Researcher: The target is an archaeal RelE/ParE family toxin from a type II toxin-antitoxin system: MFEFDLSDKFRKTLIKLSKKDPIIARAINRKIKEIINRSEEEIHIYKNLMHGLKNLKRVHITEWLIMTFEVDLENKIILFTNIASRDDVYKRK

The starting binder is a nanobody, numbered sequentially rather than by an antibody scheme: QVQLVESGGALVQPGGSLRLSCAASGFTVSGRLARWYRQAPGKEREWVAGMDGLWGEASYEDSVKGRFTISRDDARNTVYLQMNSLKPEDTAVYYCNVYYGRHYWGQGTQVTVSS

The predicted pose of the binder on its target:
Amino acid sequence: MFEFDLSDKFRKTLIKLSKKDPIIARAINRKIKEIINRSEEEIHIYKNLMHGLKNLKRVHITEWLIMTFEVDLENKIILFTNIASRDDVYKRK
Amino acid sequence: QVQLVESGGALVQPGGSLRLSCAASGFTVSGRLARWYRQAPGKEREWVAGMDGLWGEASYEDSVKGRFTISRDDARNTVYLQMNSLKPEDTAVYYCNVYYGRHYWGQGTQVTVSS
């Protein structure tokens, strides 16, 4: 099992969503629990956000909403970095 | 300048209590993952306790459950470890760790439990 933290950006977005769309906020919290309860072997099932970014992972919250996180296996910590639409996450700018 | 400074370590008798403090400066610990580790002479550093920044839920190494309590005081920007029913095997240097984009470590505070 992993300990975890949230980036400032993630925290701000989650607070906003908790007021605006509690159903989505609960889904995010459930997914956080699911992810931190994975074993070190199981955590590799999650897809990388980009090729070559081995420790930066992504999952879908909905068909259009993605949550990203970084895995620090040495310290057994996960940092949840962002919640954004698919388009925003994959920007090429 | 980012700093963590532990204090409160002392020599105590078995069965005694201590409260360790980890005062942070240069960043806020509110809403962050906070952890305590310890290292006995000749041994590897081991995790003791942690508290998440989202739900405030605490977790503990099995050998300290029921005896140690991690907490934080956002107003003082400080993380605590309350240690009760101390045993000789709790003798170690205790370190706090706060994660904020990277790991920040204090210098450690010595706890010695001996009759």

Where do they meet?

Modeller: The nanobody covers target strands bearing Glu3, Phe4, Asp5, Leu6, Ile77 and Leu79, and reaches helices bearing Asp8, Arg11, Asn29, Ile32 and Lys33. Every structure and outcome here is computed, not measured. Each design builds on the best so far, the template, which changes only when beaten.

Researcher: Where does R32S stand against the starting template?

Modeller: Behind it in predicted binding. Binder Arg32 in CDR1 forms salt bridges with target Asp5 and Asp8 and hydrogen-bonds to the Leu6 backbone. Short, neutral serine probably cannot replace those links, and the design has no reliable pose.

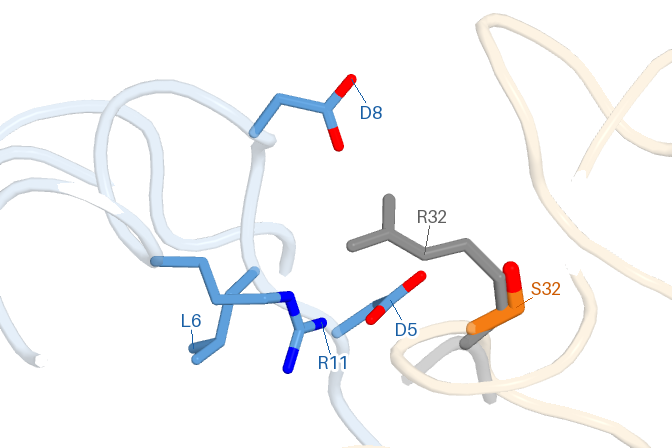
R32S overlaid on the template pose, with the old side chain gray, the new one orange, and target Asp5, Leu6, Asp8 and Arg11 blue. Here and below, any dashes link polar atoms that lie close in one sampled model; a bond that most other predictions lack is treated as absent in the text.

Researcher: How does S59H change predicted affinity?

Modeller: It rises sharply, making this the template. In CDR2, serine only grazes target Glu3, whereas histidine rests against Met1, perhaps through its longer reach. Binder Tyr99 loses contact with target Ile77, and binder Tyr100 its hydrogen bond to target Asp8, so the contacts only partly explain the gain.

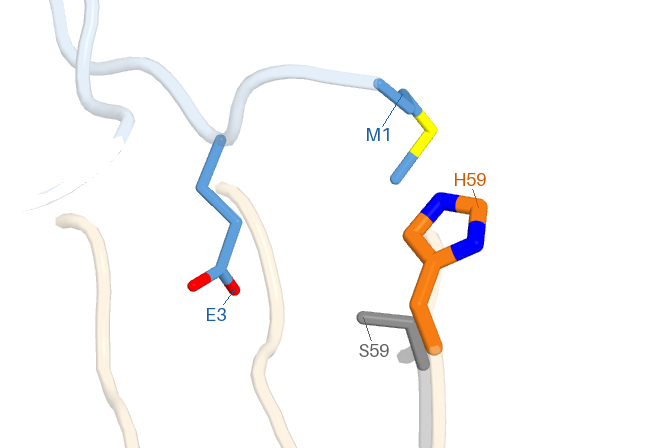
S59H beside target Met1 and Glu3.

Researcher: Weaker or stronger with Y99L?

Modeller: Much weaker, by prediction. Binder Tyr99 in CDR3 lies against target Asp5 and Leu79. Leucine leaves the placement uncertain, suggesting that hydrophobicity alone is insufficient here.

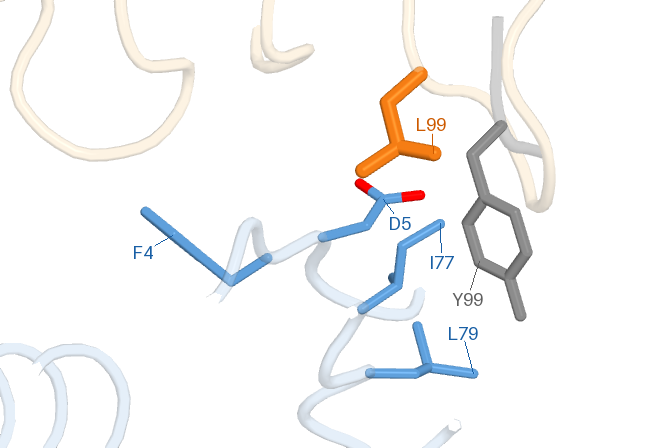
Y99L with target Phe4, Asp5, Ile77 and Leu79.

Researcher: Where does Y99I stand?

Modeller: Far behind the template in predicted binding. Isoleucine also gives no dependable pose. Covering target Asp5 and Leu79 may take tyrosine's flat ring or its hydroxyl.

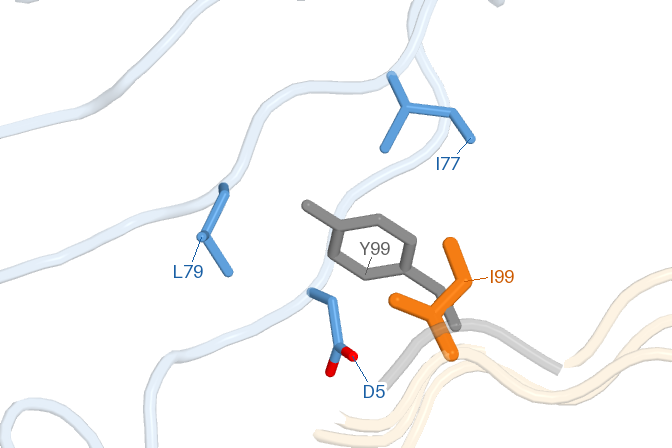
Y99I with target Asp5, Ile77 and Leu79.

Researcher: What does D52W do?

Modeller: Predicted affinity falls steeply. Binder Asp52 in CDR2 sits against target Phe4. Tryptophan might seem a natural partner for that ring, but no clear pose emerges, possibly because it is too bulky.

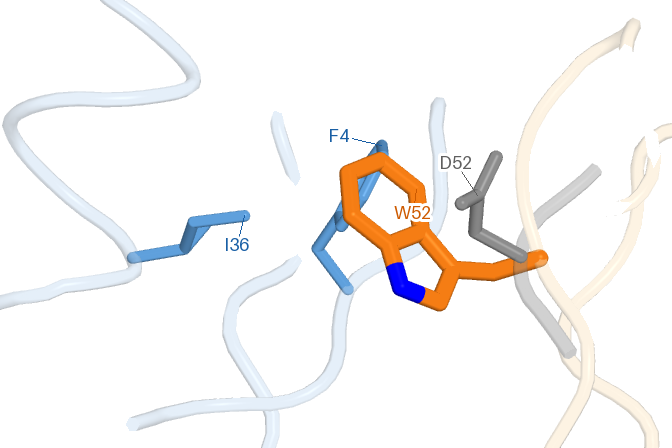
D52W overlaid on the template pose, near target Phe4 and Ile36.

Researcher: Weaker or stronger with L33F+L54D+E57A?

Modeller: Much weaker, as modelled. Binder Leu33 lies across target Glu3, Phe4, Asp5 and Ile77; binder Leu54 meets target Phe4, Leu6 and Leu14; binder Glu57 pairs with target Lys33. The design cannot be placed reliably. Crowding, a charge in a hydrophobic patch or the missing salt bridge could each contribute.

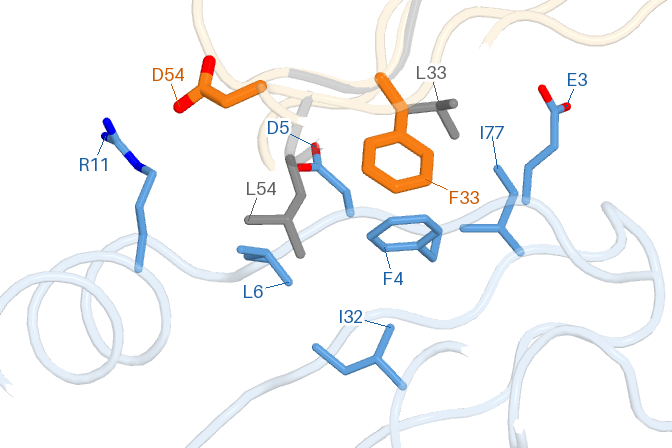
L33F+L54D overlaid on the template pose, with target Glu3, Phe4, Asp5, Leu6 and Ile77.

Researcher: How does G50S+L54S+Y100F compare?

Modeller: It is predicted to trail far behind. Binder Gly50 and Tyr100 only brush target Glu3 and Asp8, respectively. Serine at binder position 54 plausibly sacrifices hydrophobic packing, but the pose is uncertain and no substitution is isolated.

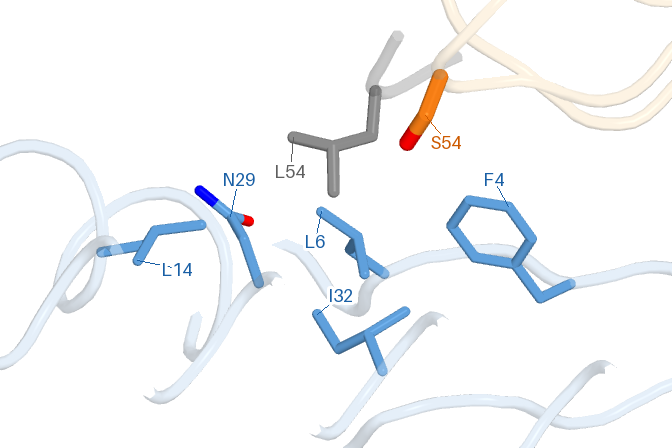
L54S with target Phe4, Leu6 and Leu14.

Researcher: What follows from R32G+L54V+Y100I?

Modeller: Predicted affinity drops heavily, with no trustworthy pose. Glycine removes the binder's Arg32 salt bridges, and valine may fall short of target Phe4, Leu6 and Leu14. The three effects cannot be separated.

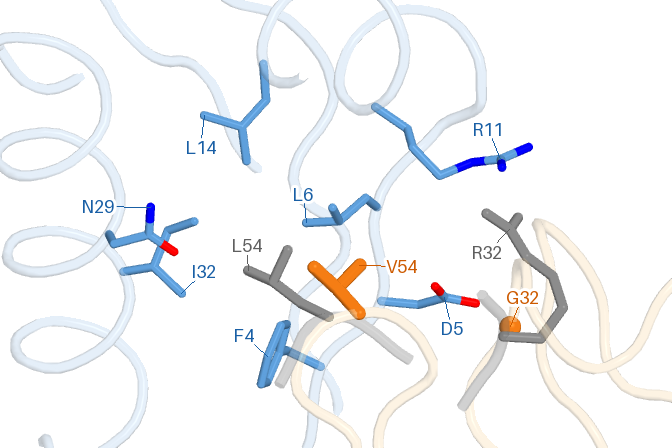
R32G+L54V overlaid on the template pose, with target Phe4, Asp5, Leu6 and Leu14.

Researcher: Weaker or stronger with W55R?

Modeller: Far weaker in the prediction. Binder Trp55 in CDR2 contacts target Phe4, Asn29, Ile32 and Lys33, hydrogen-bonding to Asn29. Arginine gives no settled pose, probably because it trades an aromatic face for positive charge near that lysine.

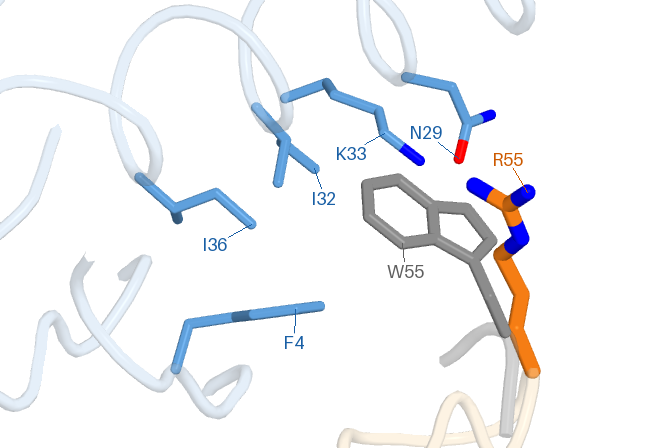
W55R overlaid on the template pose, with target Phe4, Asn29, Ile32 and Lys33.

Researcher: Where does R35H stand?

Modeller: Far behind in computed binding. Binder Arg35 forms a salt bridge with target Glu3, leans on Ile77 and hydrogen-bonds to the Asn75 backbone. Histidine, shorter and mostly neutral, likely cannot span these partners, and its pose is unresolved.

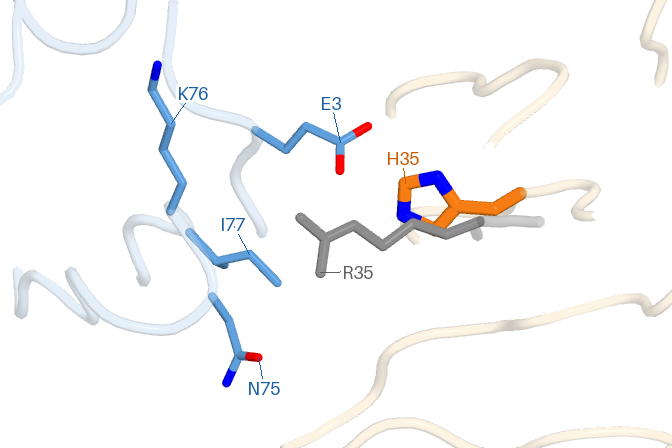
R35H with target Glu3, Asn75, Lys76 and Ile77.

Researcher: What is the effect of L33K?

Modeller: Predicted affinity falls sharply. Binder Leu33 in CDR1 nestles against the target strands, its backbone hydrogen-bonded to target Asp5. Lysine yields no credible pose; despite the nearby acids, burying a charge beside target Phe4 and Ile77 may be costly.

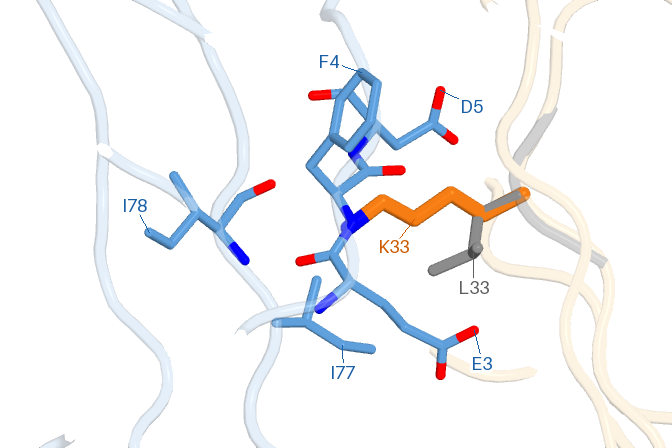
L33K overlaid on the template pose, with target Glu3, Phe4, Asp5 and Ile77.

Researcher: Weaker or stronger with H103L?

Modeller: Stronger, by prediction, so it joins S59H in the template. Either side chain at this CDR3 position touches target Asn75, but with leucine, binder Tyr99 regains target Ile77. The benefit may come from better packing of that neighbour.

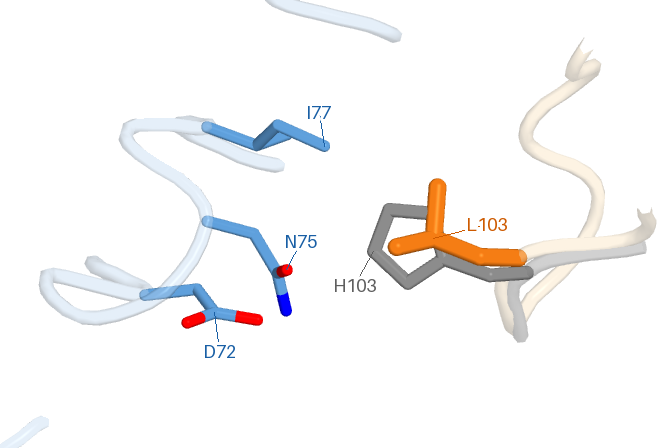
H103L with target Asp72, Asn75 and Ile77.

Researcher: Where does L33V stand?

Modeller: Far behind the new template in predicted binding, with no reliable placement. Valine is hydrophobic but shorter and branched nearer the backbone, so the fit against target Phe4 and Ile77 seems to depend on leucine's shape.

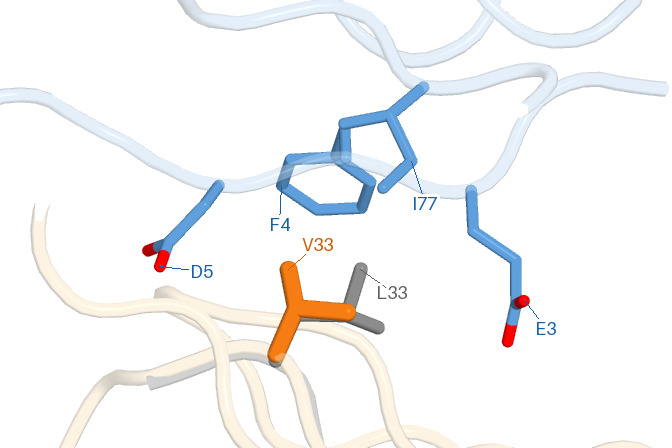
L33V overlaid on the template pose, with target Glu3, Phe4, Asp5 and Ile77.

Researcher: What does L54Y+E57T+Y100N do?

Modeller: Predicted affinity rises, and all three enter the template. Binder Tyr54 keeps leucine's contacts with target Phe4 and Leu6, adds Leu14 and Asn29, and hydrogen-bonds to Asn29, while binder Trp55 loses its own bond there. Binder Thr57 gives up the salt bridge to target Lys33, and neither it nor binder Asn100 holds a lasting contact. Binder Arg35 gains a hydrogen bond to the target's Lys76 backbone. Tyrosine plausibly suits a hydrophobic patch with a polar rim, but no single substitution can take the credit.

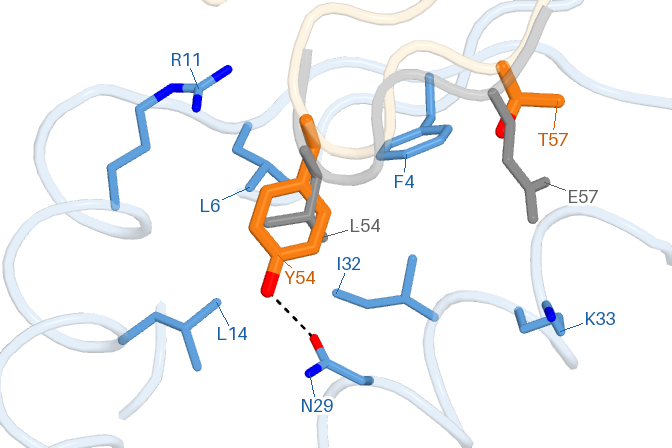
L54Y+E57T with target Phe4, Leu6, Leu14, Asn29 and Lys33.

Researcher: Weaker or stronger with W55F?

Modeller: Neither: predicted binding is about the same, so tryptophan stays. Phenylalanine keeps the contacts with target Phe4, Asn29, Ile32 and Lys33, suggesting that a smaller aromatic ring suffices in this template.

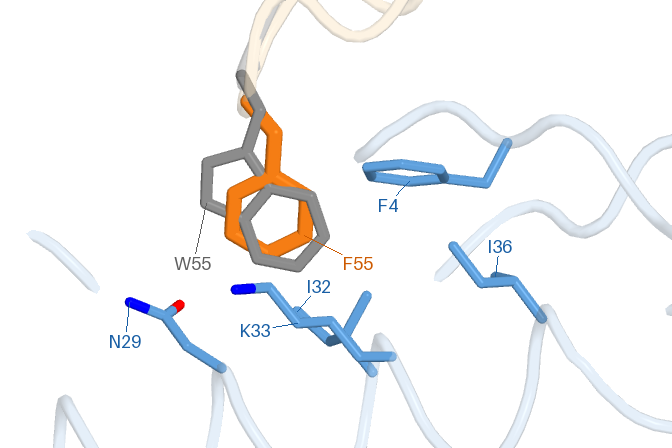
W55F with target Phe4, Asn29, Ile32 and Lys33.

Researcher: Where does G31D stand?

Modeller: About level in predicted binding, so glycine stays. Aspartate keeps this CDR1 position's backbone hydrogen bond to target Arg11 and adds packing and a salt bridge there. Binder Trp47 stops packing against target Glu3, which may offset the gain.

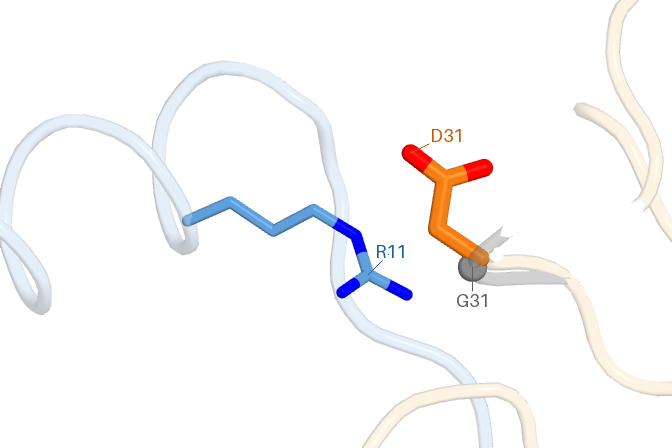
G31D beside target Arg11.

Researcher: What happens with G31D+G50Y+L103Y?

Modeller: Predicted affinity plunges, and the pose is uncertain. G31D alone is tolerated, so suspicion falls on the tyrosines, which may crowd binder position 50 near target Glu3, or position 103 near target Asn75.

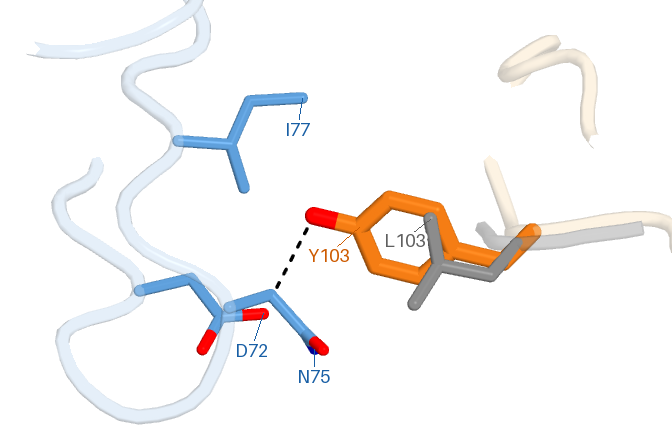
L103Y with target Asp72, Asn75 and Ile77.

Researcher: Weaker or stronger with G31S?

Modeller: Weaker, as modelled. The backbone bond to target Arg11 persists, and binder Leu33 gains one to target Asp5. However, binder Arg32 loses its salt bridge to that aspartate, and binder Arg35 its bond to target Lys76. Serine may shift CDR1 without offering aspartate's compensating charge.

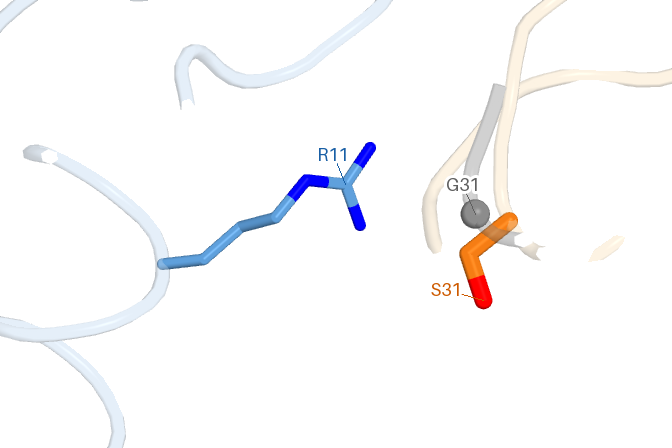
G31S beside target Arg11.

Researcher: Where does R35H+W55M+Y99V stand?

Modeller: Far behind in predicted binding, without a dependable pose. It removes the arginine paired with target Glu3 and the rings lying against target Phe4 and Leu79. R35H alone is very damaging in an earlier template, so the others' share is unclear.

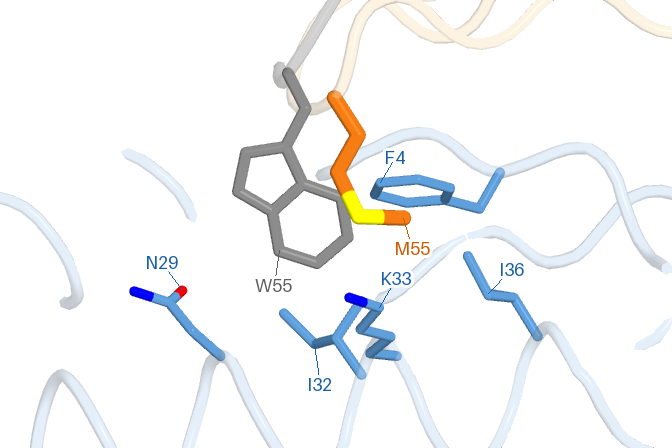
W55M with target Phe4, Asn29, Ile32 and Lys33.

Researcher: Which design is best overall?

Modeller: S59H+H103L+L54Y+E57T+Y100N, which has a confidently modelled interface and is predicted to bind far better than the start: QVQLVESGGALVQPGGSLRLSCAASGFTVSGRLARWYRQAPGKEREWVAGMDGYWGTAHYEDSVKGRFTISRDDARNTVYLQMNSLKPEDTAVYYCNVYNGRLYWGQGTQVTVSS

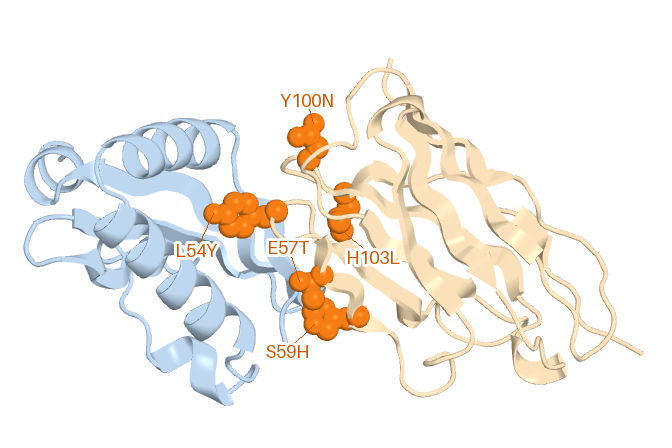
The whole final complex, target pale blue and binder pale orange, with side chains that differ from the start as orange spheres.

Researcher: What does this target want from a binder?

Modeller: The predictions favor long, positive side chains facing its acids: binder Arg32 for target Asp5 and Asp8, and binder Arg35 for target Glu3, which the binder's framework Trp47 also hydrogen-bonds. Against the strands, they favor binder Leu33 and Tyr99. Between target Phe4 and the Asn29 region, they favor an aromatic ring at binder position 55 and a large hydrophobic side chain at 54, with tyrosine best in the company of Thr57 and Asn100. Binder Leu103 and His59 also help, although the histidine's contact with target Met1 is not among the final contacts.

They argue against shortening either arginine, placing positive charge at binder position 33 or 55, or using valine at 33, aliphatic residues at 99, tryptophan at 52 or serine at 31. An added salt bridge alone, as G31D shows, need not raise predicted affinity.